# Side-chain preferences in a nanobody designed against OB0413

The target is OB0413, a putative metal-dependent hydrolase from *Oceanobacillus iheyensis*: MDVRFPIGKLQVPEKVTIEDIHEWLKQIETYTNRLGETVNSLNDEELSKTYREGSWDIRQLVHHIADSQLNMYQRLKLALTDESPTVPAFDQEKWAIQPDTNLPVETSIKMLEGINERIVSLGYRLTEEQLDQSFVHQINGEISVASKVAKLAWHEEHHLAHIKIALSNNSGS

The starting binder is a nanobody (VHH) of 123 residues: QLQLQESGPGLVKPSETLSLTCTVSGGSISSGSYFWSWIRQPPGKGLEWIGHIYYRGSTMYNPSLENRVTISVDTSKNQFSLKLSSVTAADTAVYYCAREGWSFPRGMSFDYRGQGTLVTVSS

The two are predicted to dock like this:
């Protein structure tokens, strides 16, 4: 297993169906509770564990998951409300070192509760036509609504896998 | 130690509504990590997923049945239920309730299932 990609890299079908969207939404719908069950009882020593040398620790990973879901949710709504709007790049390395990432993980669990519920509600109401609407990322180019829903589901599971690897390690950080 | 038990009439007349209840014991139906599902197996055929409910009330149904299916949850009784309207002989099956989880790489799976109850649709 490659610990950098414990569930593999994101793979998006060339033609995304509503059934594909619904499968990804099932992941998102239960995710916040699954994450909370994994991290809400951890102490500071456990939260300082890393999944590999030089990686983010568990506390940083939880806050990063919330930051990423927030950013991607906003881009999803922009793609649905505007005609291919341009969105800025988001520097996740610089975000992960801001002082608010020292807060308890519960703050980001609360964020995810609301954000993921909104994503699920919106996602189950997407039409096939809306799946092809898009936004333009300053670096990565045009990204469809369909691809973004896939990323929303994959990214959360990707980092939950990192958290579980970190918890299985003996080293603190 | 989580257990699921189906209950309800084993005989239903054509055109009437099939109604089943699943009682969950040894755990809480209010878990946000799972869905609560109904599946069935007609005689001599494979398993067919009917639908599921999340404890907050959201549902997803098999498209082939969606116009006839209602799944509901009663968290105070630790139960969820199935209603299937306008039944015909084709709805004769063993009906199971199950806990549905999603995980990589398996995808959707049922880790706990009831014993099943035969429902016969007959005049």
């Amino acid at each position: 297993m490659d610990v950098r990609f414990p569930i593999g890299k994101l793979q998006v079908p060339e033609k995304v169906t509503i059934e594909d969207i619904h499968e990804w939404l099932k992941q998102i719908e239960t995710y916040t509770n699954r994450l909370g069950e994994t991290v809400n009882s951890l102490n500071d020593e456990e939260l300082s564990k890393t999944y590999r040398e030089g990686s983010w620790d568990i506390r940083q990973l939880v806050h990063h998951i919330a930051d990423s879901q927030l950013n991607m949710y906003q881009r999803l709504k922009l793609a649905l409300t505007d005609e291919s709007p341009t969105v800025p790049a988001f520097d996740q390395e610089k975000w992960a070192i801001q002082p608010d990432t020292n807060l308890p993980v519960e703050t980001s669990i609360k964020m995810l509760e609301g954000i993921n519920e909104r994503i699920v509600s919106l996602g189950y109401r997407l039409t096939e036509e809306q799946l092809d609407q898009s936004f333009v990322h300053q670096i990565n180019g045009e990204i469809s609504v369909a691809s973004k829903v896939a990323k929303l589901a994959w990214h959360e599971e990707h980092h939950l896998a990192h958290i579980k690897i970190a918890l299985s390690n003996n080293s603190g950080s | 130690q989580l257990q699921l038990q189906e209950s309800g009439p084993g005989l239903v007349k054509p055109s009437e509504t099939l109604s089943l209840t699943c009682t969950v014991s040894g755990g809480s139906i209010s878990s946000g990590s799972y869905f609560w599902s109904w599946i069935r197996q007609p005689p001599g055929k494979g398993l067919e997923w009917i639908g599921h409910i999340y404890y907050r009330g959201s549902t997803m149904y098999n498209p082939s049945l969606e116009n006839r299916v209602t799944i509901s949850v009663d968290t105070s009784k630790n139960q969820f239920s199935l209603k299937l309207s306008s039944v015909t002989a084709a709805d004769t099956a063993v009906y199971y309730c199950a806990r549905e989880g999603w995980s990589f790489p398996r995808g959707m799976s049922f880790d706990y299932r009831g014993q099943g109850t035969l429902v016969t649709v007959s005049s």

The site is mostly helical and centres on the target's stretch from His22 to Glu37. In the starting design, target Lys26 forms a salt bridge with binder Glu100 and lies against binder Phe35, His52 and Met60. The binder's Ser33 and Ser58 hydrogen-bond to target Glu37 and Glu29, respectively, while its CDR3 reaches target Ile7, Gln27 and Glu157.

Numbering is sequential along each chain and follows no antibody scheme. All structures and outcomes described here are computed predictions, untested by experiment.

## 1. W102H

The CDR3 mutation W102H is predicted to be tolerated, leaving the starting design as the running best. Tryptophan rests against target Gln27 and Glu157, whereas histidine keeps Gln27, loses Glu157 and hydrogen-bonds to Arg34. Neighbouring binder residues may compensate for the smaller ring: Phe104 now meets target Gln27 and Glu157, and the Pro105 backbone bonds to Gln27.

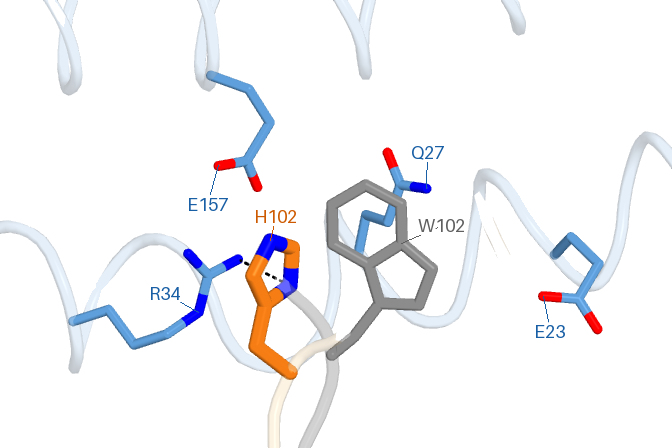
W102H, with the old side chain in gray, the new one in orange, and target Glu23, Gln27, Arg34 and Glu157 in blue. These views use one predicted model apiece and draw its polar contacts as dashes; the text counts only contacts that most of the models share.

## 2. W102F

At the same position, W102F is predicted to be severely damaging. The nanobody can no longer be placed reliably, so there are no new contacts to interpret. Phenylalanine lacks the ring nitrogen of tryptophan and histidine, which suggests that this polar patch prefers a ring bearing a polar group.

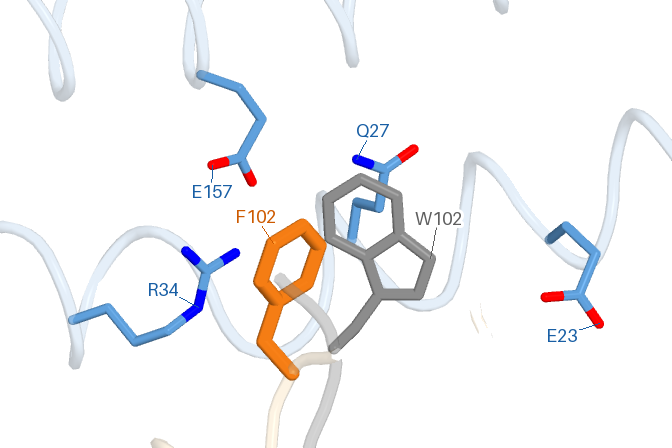
W102F beside target Glu23, Gln27, Arg34 and Glu157.

## 3. G32I

In CDR1, G32I is predicted to be neutral and is not retained. Glycine only grazes target Glu29, Thr30 and Asn33, while isoleucine lies against Lys164, Leu167 and Ser168 in a different binding pose. The similar ranking therefore says little about whether isoleucine fits the original interface.

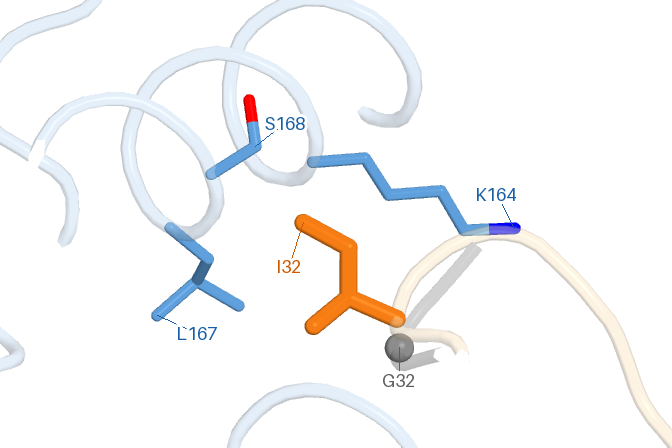
G32I near target Lys164, Leu167 and Ser168, with the old binder superimposed on the new pose.

## 4. W102Y

The W102Y variant is predicted to be advantageous and becomes the running best. Tyrosine preserves tryptophan's packing against target Gln27 and Glu157 and also reaches Arg34. Its hydroxyl may suit these polar surroundings better than phenylalanine's bare ring, although it makes no evident hydrogen bond to the target in this variant.

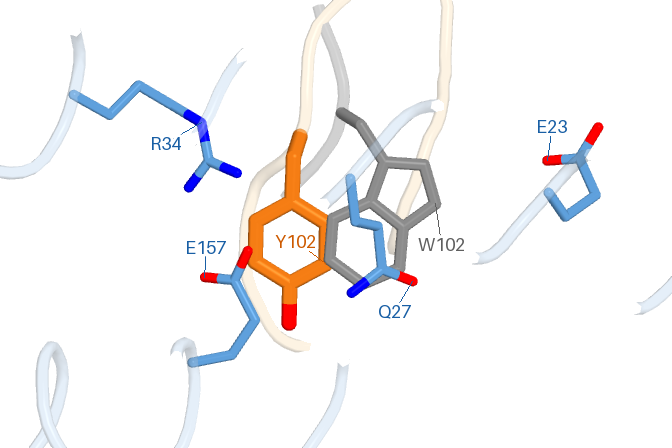
W102Y among target Glu23, Gln27, Arg34 and Glu157.

## 5. M108L

Further along CDR3, M108L is predicted to be highly damaging. Methionine lies against target Lys26 and Gln27, but with leucine no dependable binding arrangement emerges. Both residues are hydrophobic, so shape may be responsible, with branched leucine less able to follow these long side chains.

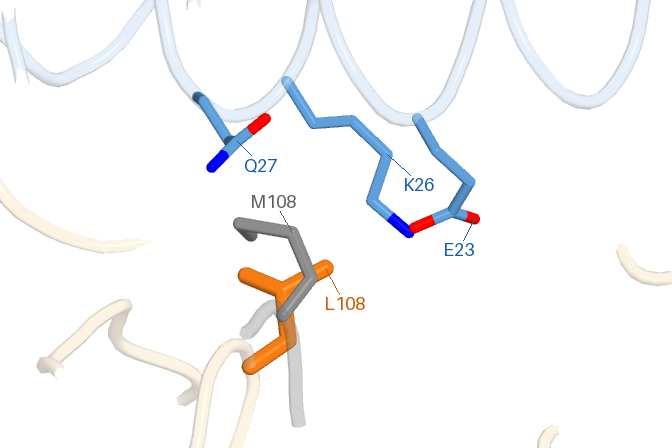
M108L with target Glu23, Lys26 and Gln27.

## 6. F35Q

Exchanging a CDR1 ring for an amide, F35Q is predicted to be tolerated, and the running best is unchanged. Phenylalanine contacts target Lys26, Glu29 and Thr30. Glutamine still touches Thr30 and hydrogen-bonds to Glu29 and the Lys26 backbone. Elsewhere, binder Ser33 bonds to target Asn33, and binder Trp49 and Met60 meet target Lys26 and Leu25, respectively. These gains appear to offset the lost aromatic surface.

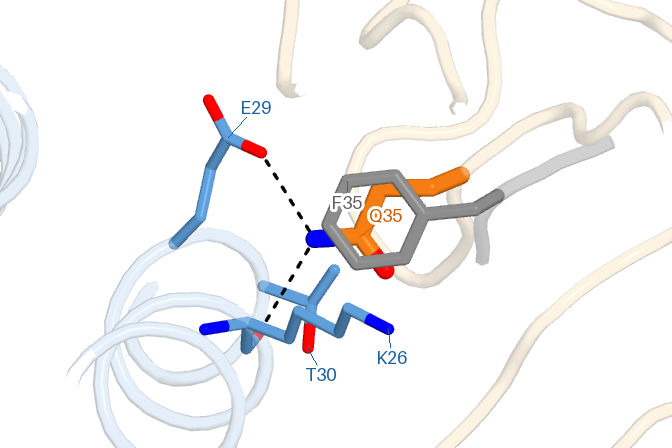
F35Q beside target Lys26, Glu29 and Thr30.

## 7. M108E

The M108E variant is predicted to be severely damaging. Methionine's contacts with target Lys26 and Gln27 give way to a complex too uncertain to interpret. Although Lys26 might seem to invite an acid, it already pairs with binder Glu100, and another carboxylate may be costly to bury near target Glu23.

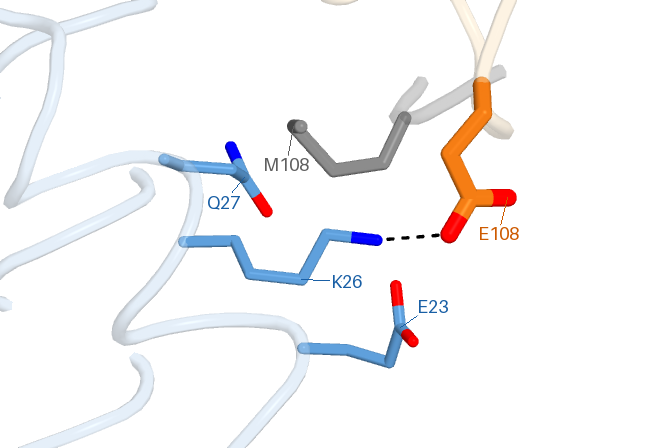
M108E with target Glu23, Lys26 and Gln27.

## 8. M108F

Placing a ring here through M108F is predicted to be advantageous, and the mutation joins W102Y in the running best. Phenylalanine contacts target Lys26 and Gln27 as methionine does, while binder Tyr102 gains a hydrogen bond to Gln27. A flat, nonpolar face plausibly covers the hydrocarbon portions of those target side chains better than leucine or glutamate can.

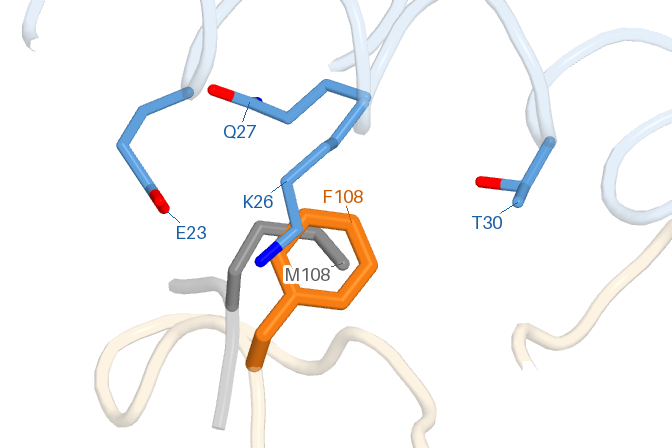
M108F among target Glu23, Lys26, Gln27 and Thr30.

## 9. S33Y and Y54R

Together, S33Y in CDR1 and Y54R in CDR2 are predicted to be strongly damaging. Tyr33 keeps serine's hydrogen bond to target Glu37 but trades a bond to the Arg34 backbone for packing. Arg54 retains tyrosine's contacts with target Glu29 and bonds to Asn33.

Binder Tyr55 and Phe108 gain contacts with target Asn33 and Glu23, respectively. However, binder His52 and Met60 lose target Lys26, and the running best's salt bridge from binder Arg56 to target Glu117 breaks. These losses may outweigh the gains, though neither mutation can be blamed separately.

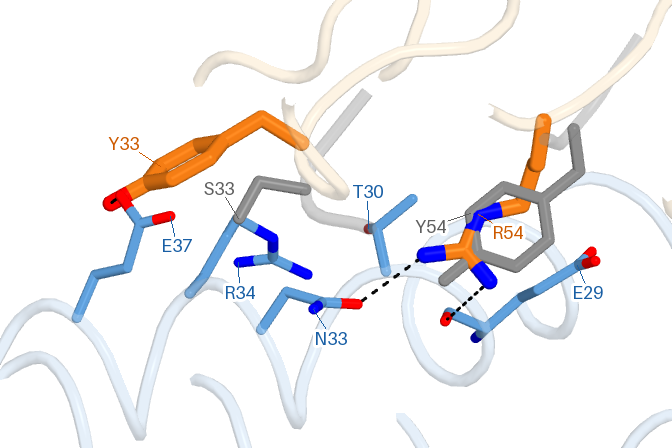
S33Y and Y54R with target Glu29, Thr30, Asn33, Arg34 and Glu37.

## 10. M60R and F104V

Combining M60R in CDR2 with F104V in CDR3 is predicted to be damaging. Arginine keeps methionine's contacts with target His22, Lys26 and Tyr124 and adds salt bridges to Glu19 and Glu23, but brings its positive charge close to Lys26. Valine, like phenylalanine, touches target Ile7, and binder Tyr54 gains a bond to target Asn33. Charge repulsion, valine's smaller surface or both could account for the decline.

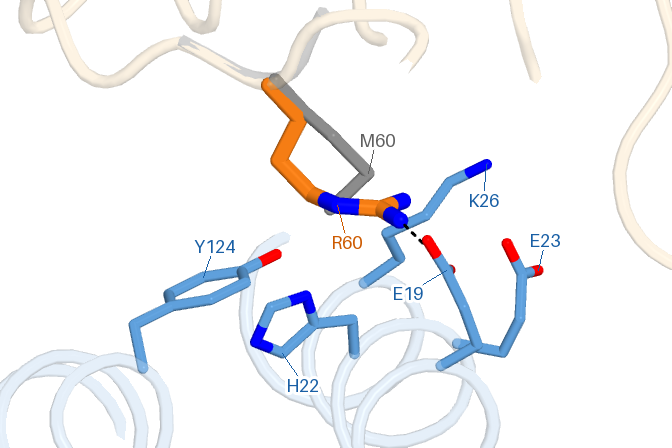
M60R among target Glu19, His22, Glu23, Lys26 and Tyr124.

## 11. H52W and M60I

The CDR2 pair H52W and M60I is predicted to be severely damaging. Both original residues touch target Lys26, with methionine also reaching His22 and Tyr124, whereas the variant has no trustworthy placement. Bulky tryptophan or β-branched isoleucine may crowd this region, but their effects cannot be separated.

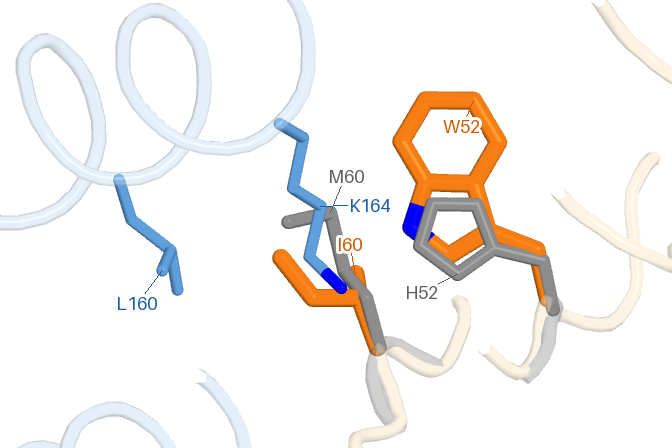
H52W and M60I with target Leu160 and Lys164, the old binder being overlaid on the new pose.

## 12. F35Y and M60L

Pairing F35Y with M60L is predicted to be advantageous, and both enter the running best. Tyr35 retains the ring's contacts with target Lys26, Glu29 and Thr30 and adds hydrogen bonds to Glu29 and the Lys26 backbone. Leu60 keeps target His22 but gives up Lys26 and Tyr124. Tyrosine thus unites phenylalanine's packing with glutamine's bonding, a plausible source of the gain, although neither mutation is examined alone.

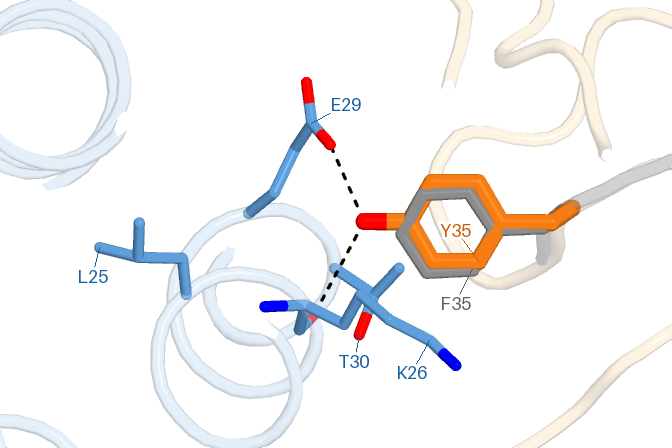
F35Y beside target Leu25, Lys26, Glu29 and Thr30.

## 13. G107Y and F108Y

In CDR3, the combination of G107Y and F108Y is predicted to be highly damaging. Neither glycine nor tyrosine at 107 touches the target consistently. Tyr108 stays against target Lys26 and bonds to its backbone and to Thr30, and the binder's Gly32 backbone bonds to target Asn33. Target Gln27, however, loses both its packing with position 108 and its bond to binder Tyr102. That loss, or reduced loop flexibility without glycine, may explain the result.

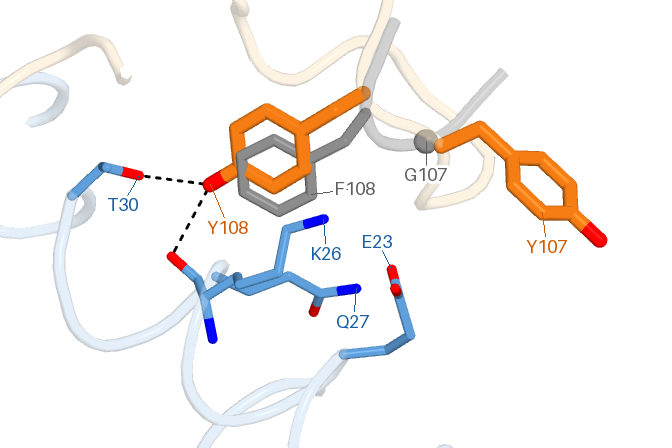
G107Y and F108Y with target Glu23, Lys26, Gln27 and Thr30.

## 14. Y102W

The reversion Y102W is predicted to be tolerated, with no clear change, so the running best keeps tyrosine. Tryptophan rests against target Gln27 and Glu157 but lacks the Arg34 contact and the hydrogen bond to Gln27. The contacts do not explain why tyrosine's earlier advantage fades in this background.

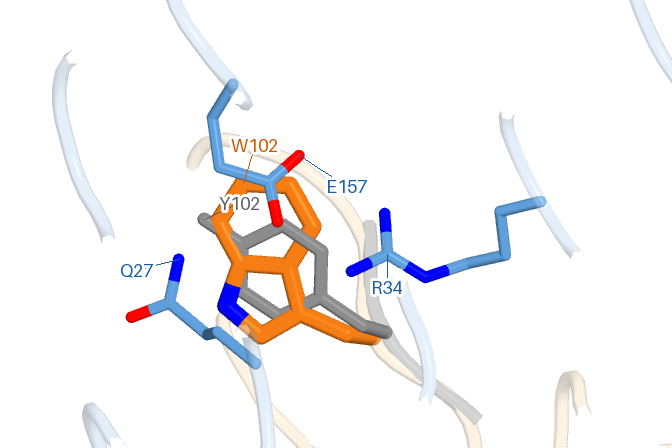
Y102W beside target Gln27, Arg34 and Glu157.

## The resulting design and the target's preferences

The best design overall carries F35Y, M60L, W102Y and M108F: QLQLQESGPGLVKPSETLSLTCTVSGGSISSGSYYWSWIRQPPGKGLEWIGHIYYRGSTLYNPSLENRVTISVDTSKNQFSLKLSSVTAADTAVYYCAREGYSFPRGFSFDYRGQGTLVTVSS

It ranks far above the starting design, and its interface is modelled with confidence.

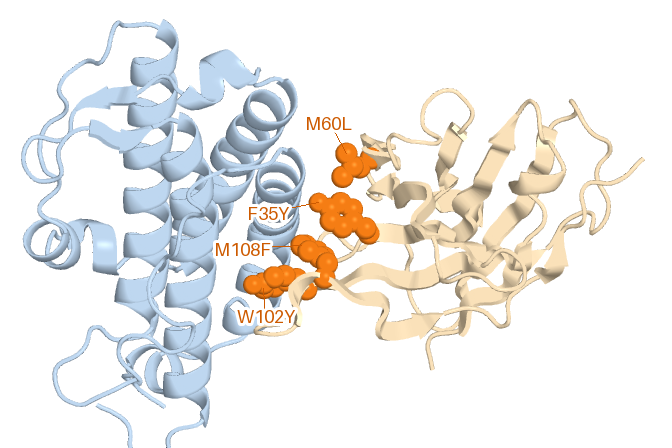
The final complex, with the target in pale blue, the binder in pale orange and side chains that differ from the start as orange spheres.

The predictions favour a binder that surrounds target Lys26, Gln27 and Glu29. At binder position 108, they prefer phenylalanine to methionine. Position 102 suits an aromatic ring with a polar group, either tyrosine or tryptophan, with histidine tolerated in the starting background. Tyrosine at 35, which both packs and hydrogen-bonds, is favoured together with leucine at 60. Around these positions, the best model has salt bridges from binder Glu100 and Arg56 to target Lys26 and Glu117, hydrogen bonds from binder Ser33, Tyr54 and Ser58, and packing by binder His52 and Phe104.

The predictions disfavour leucine or glutamate at 108, phenylalanine at 102, and the pairs S33Y/Y54R, M60R/F104V, H52W/M60I and G107Y/F108Y. Extra hydrogen bonds or salt bridges do not by themselves signal improvement, and the favoured designs keep aromatic rings against target Lys26 and Gln27.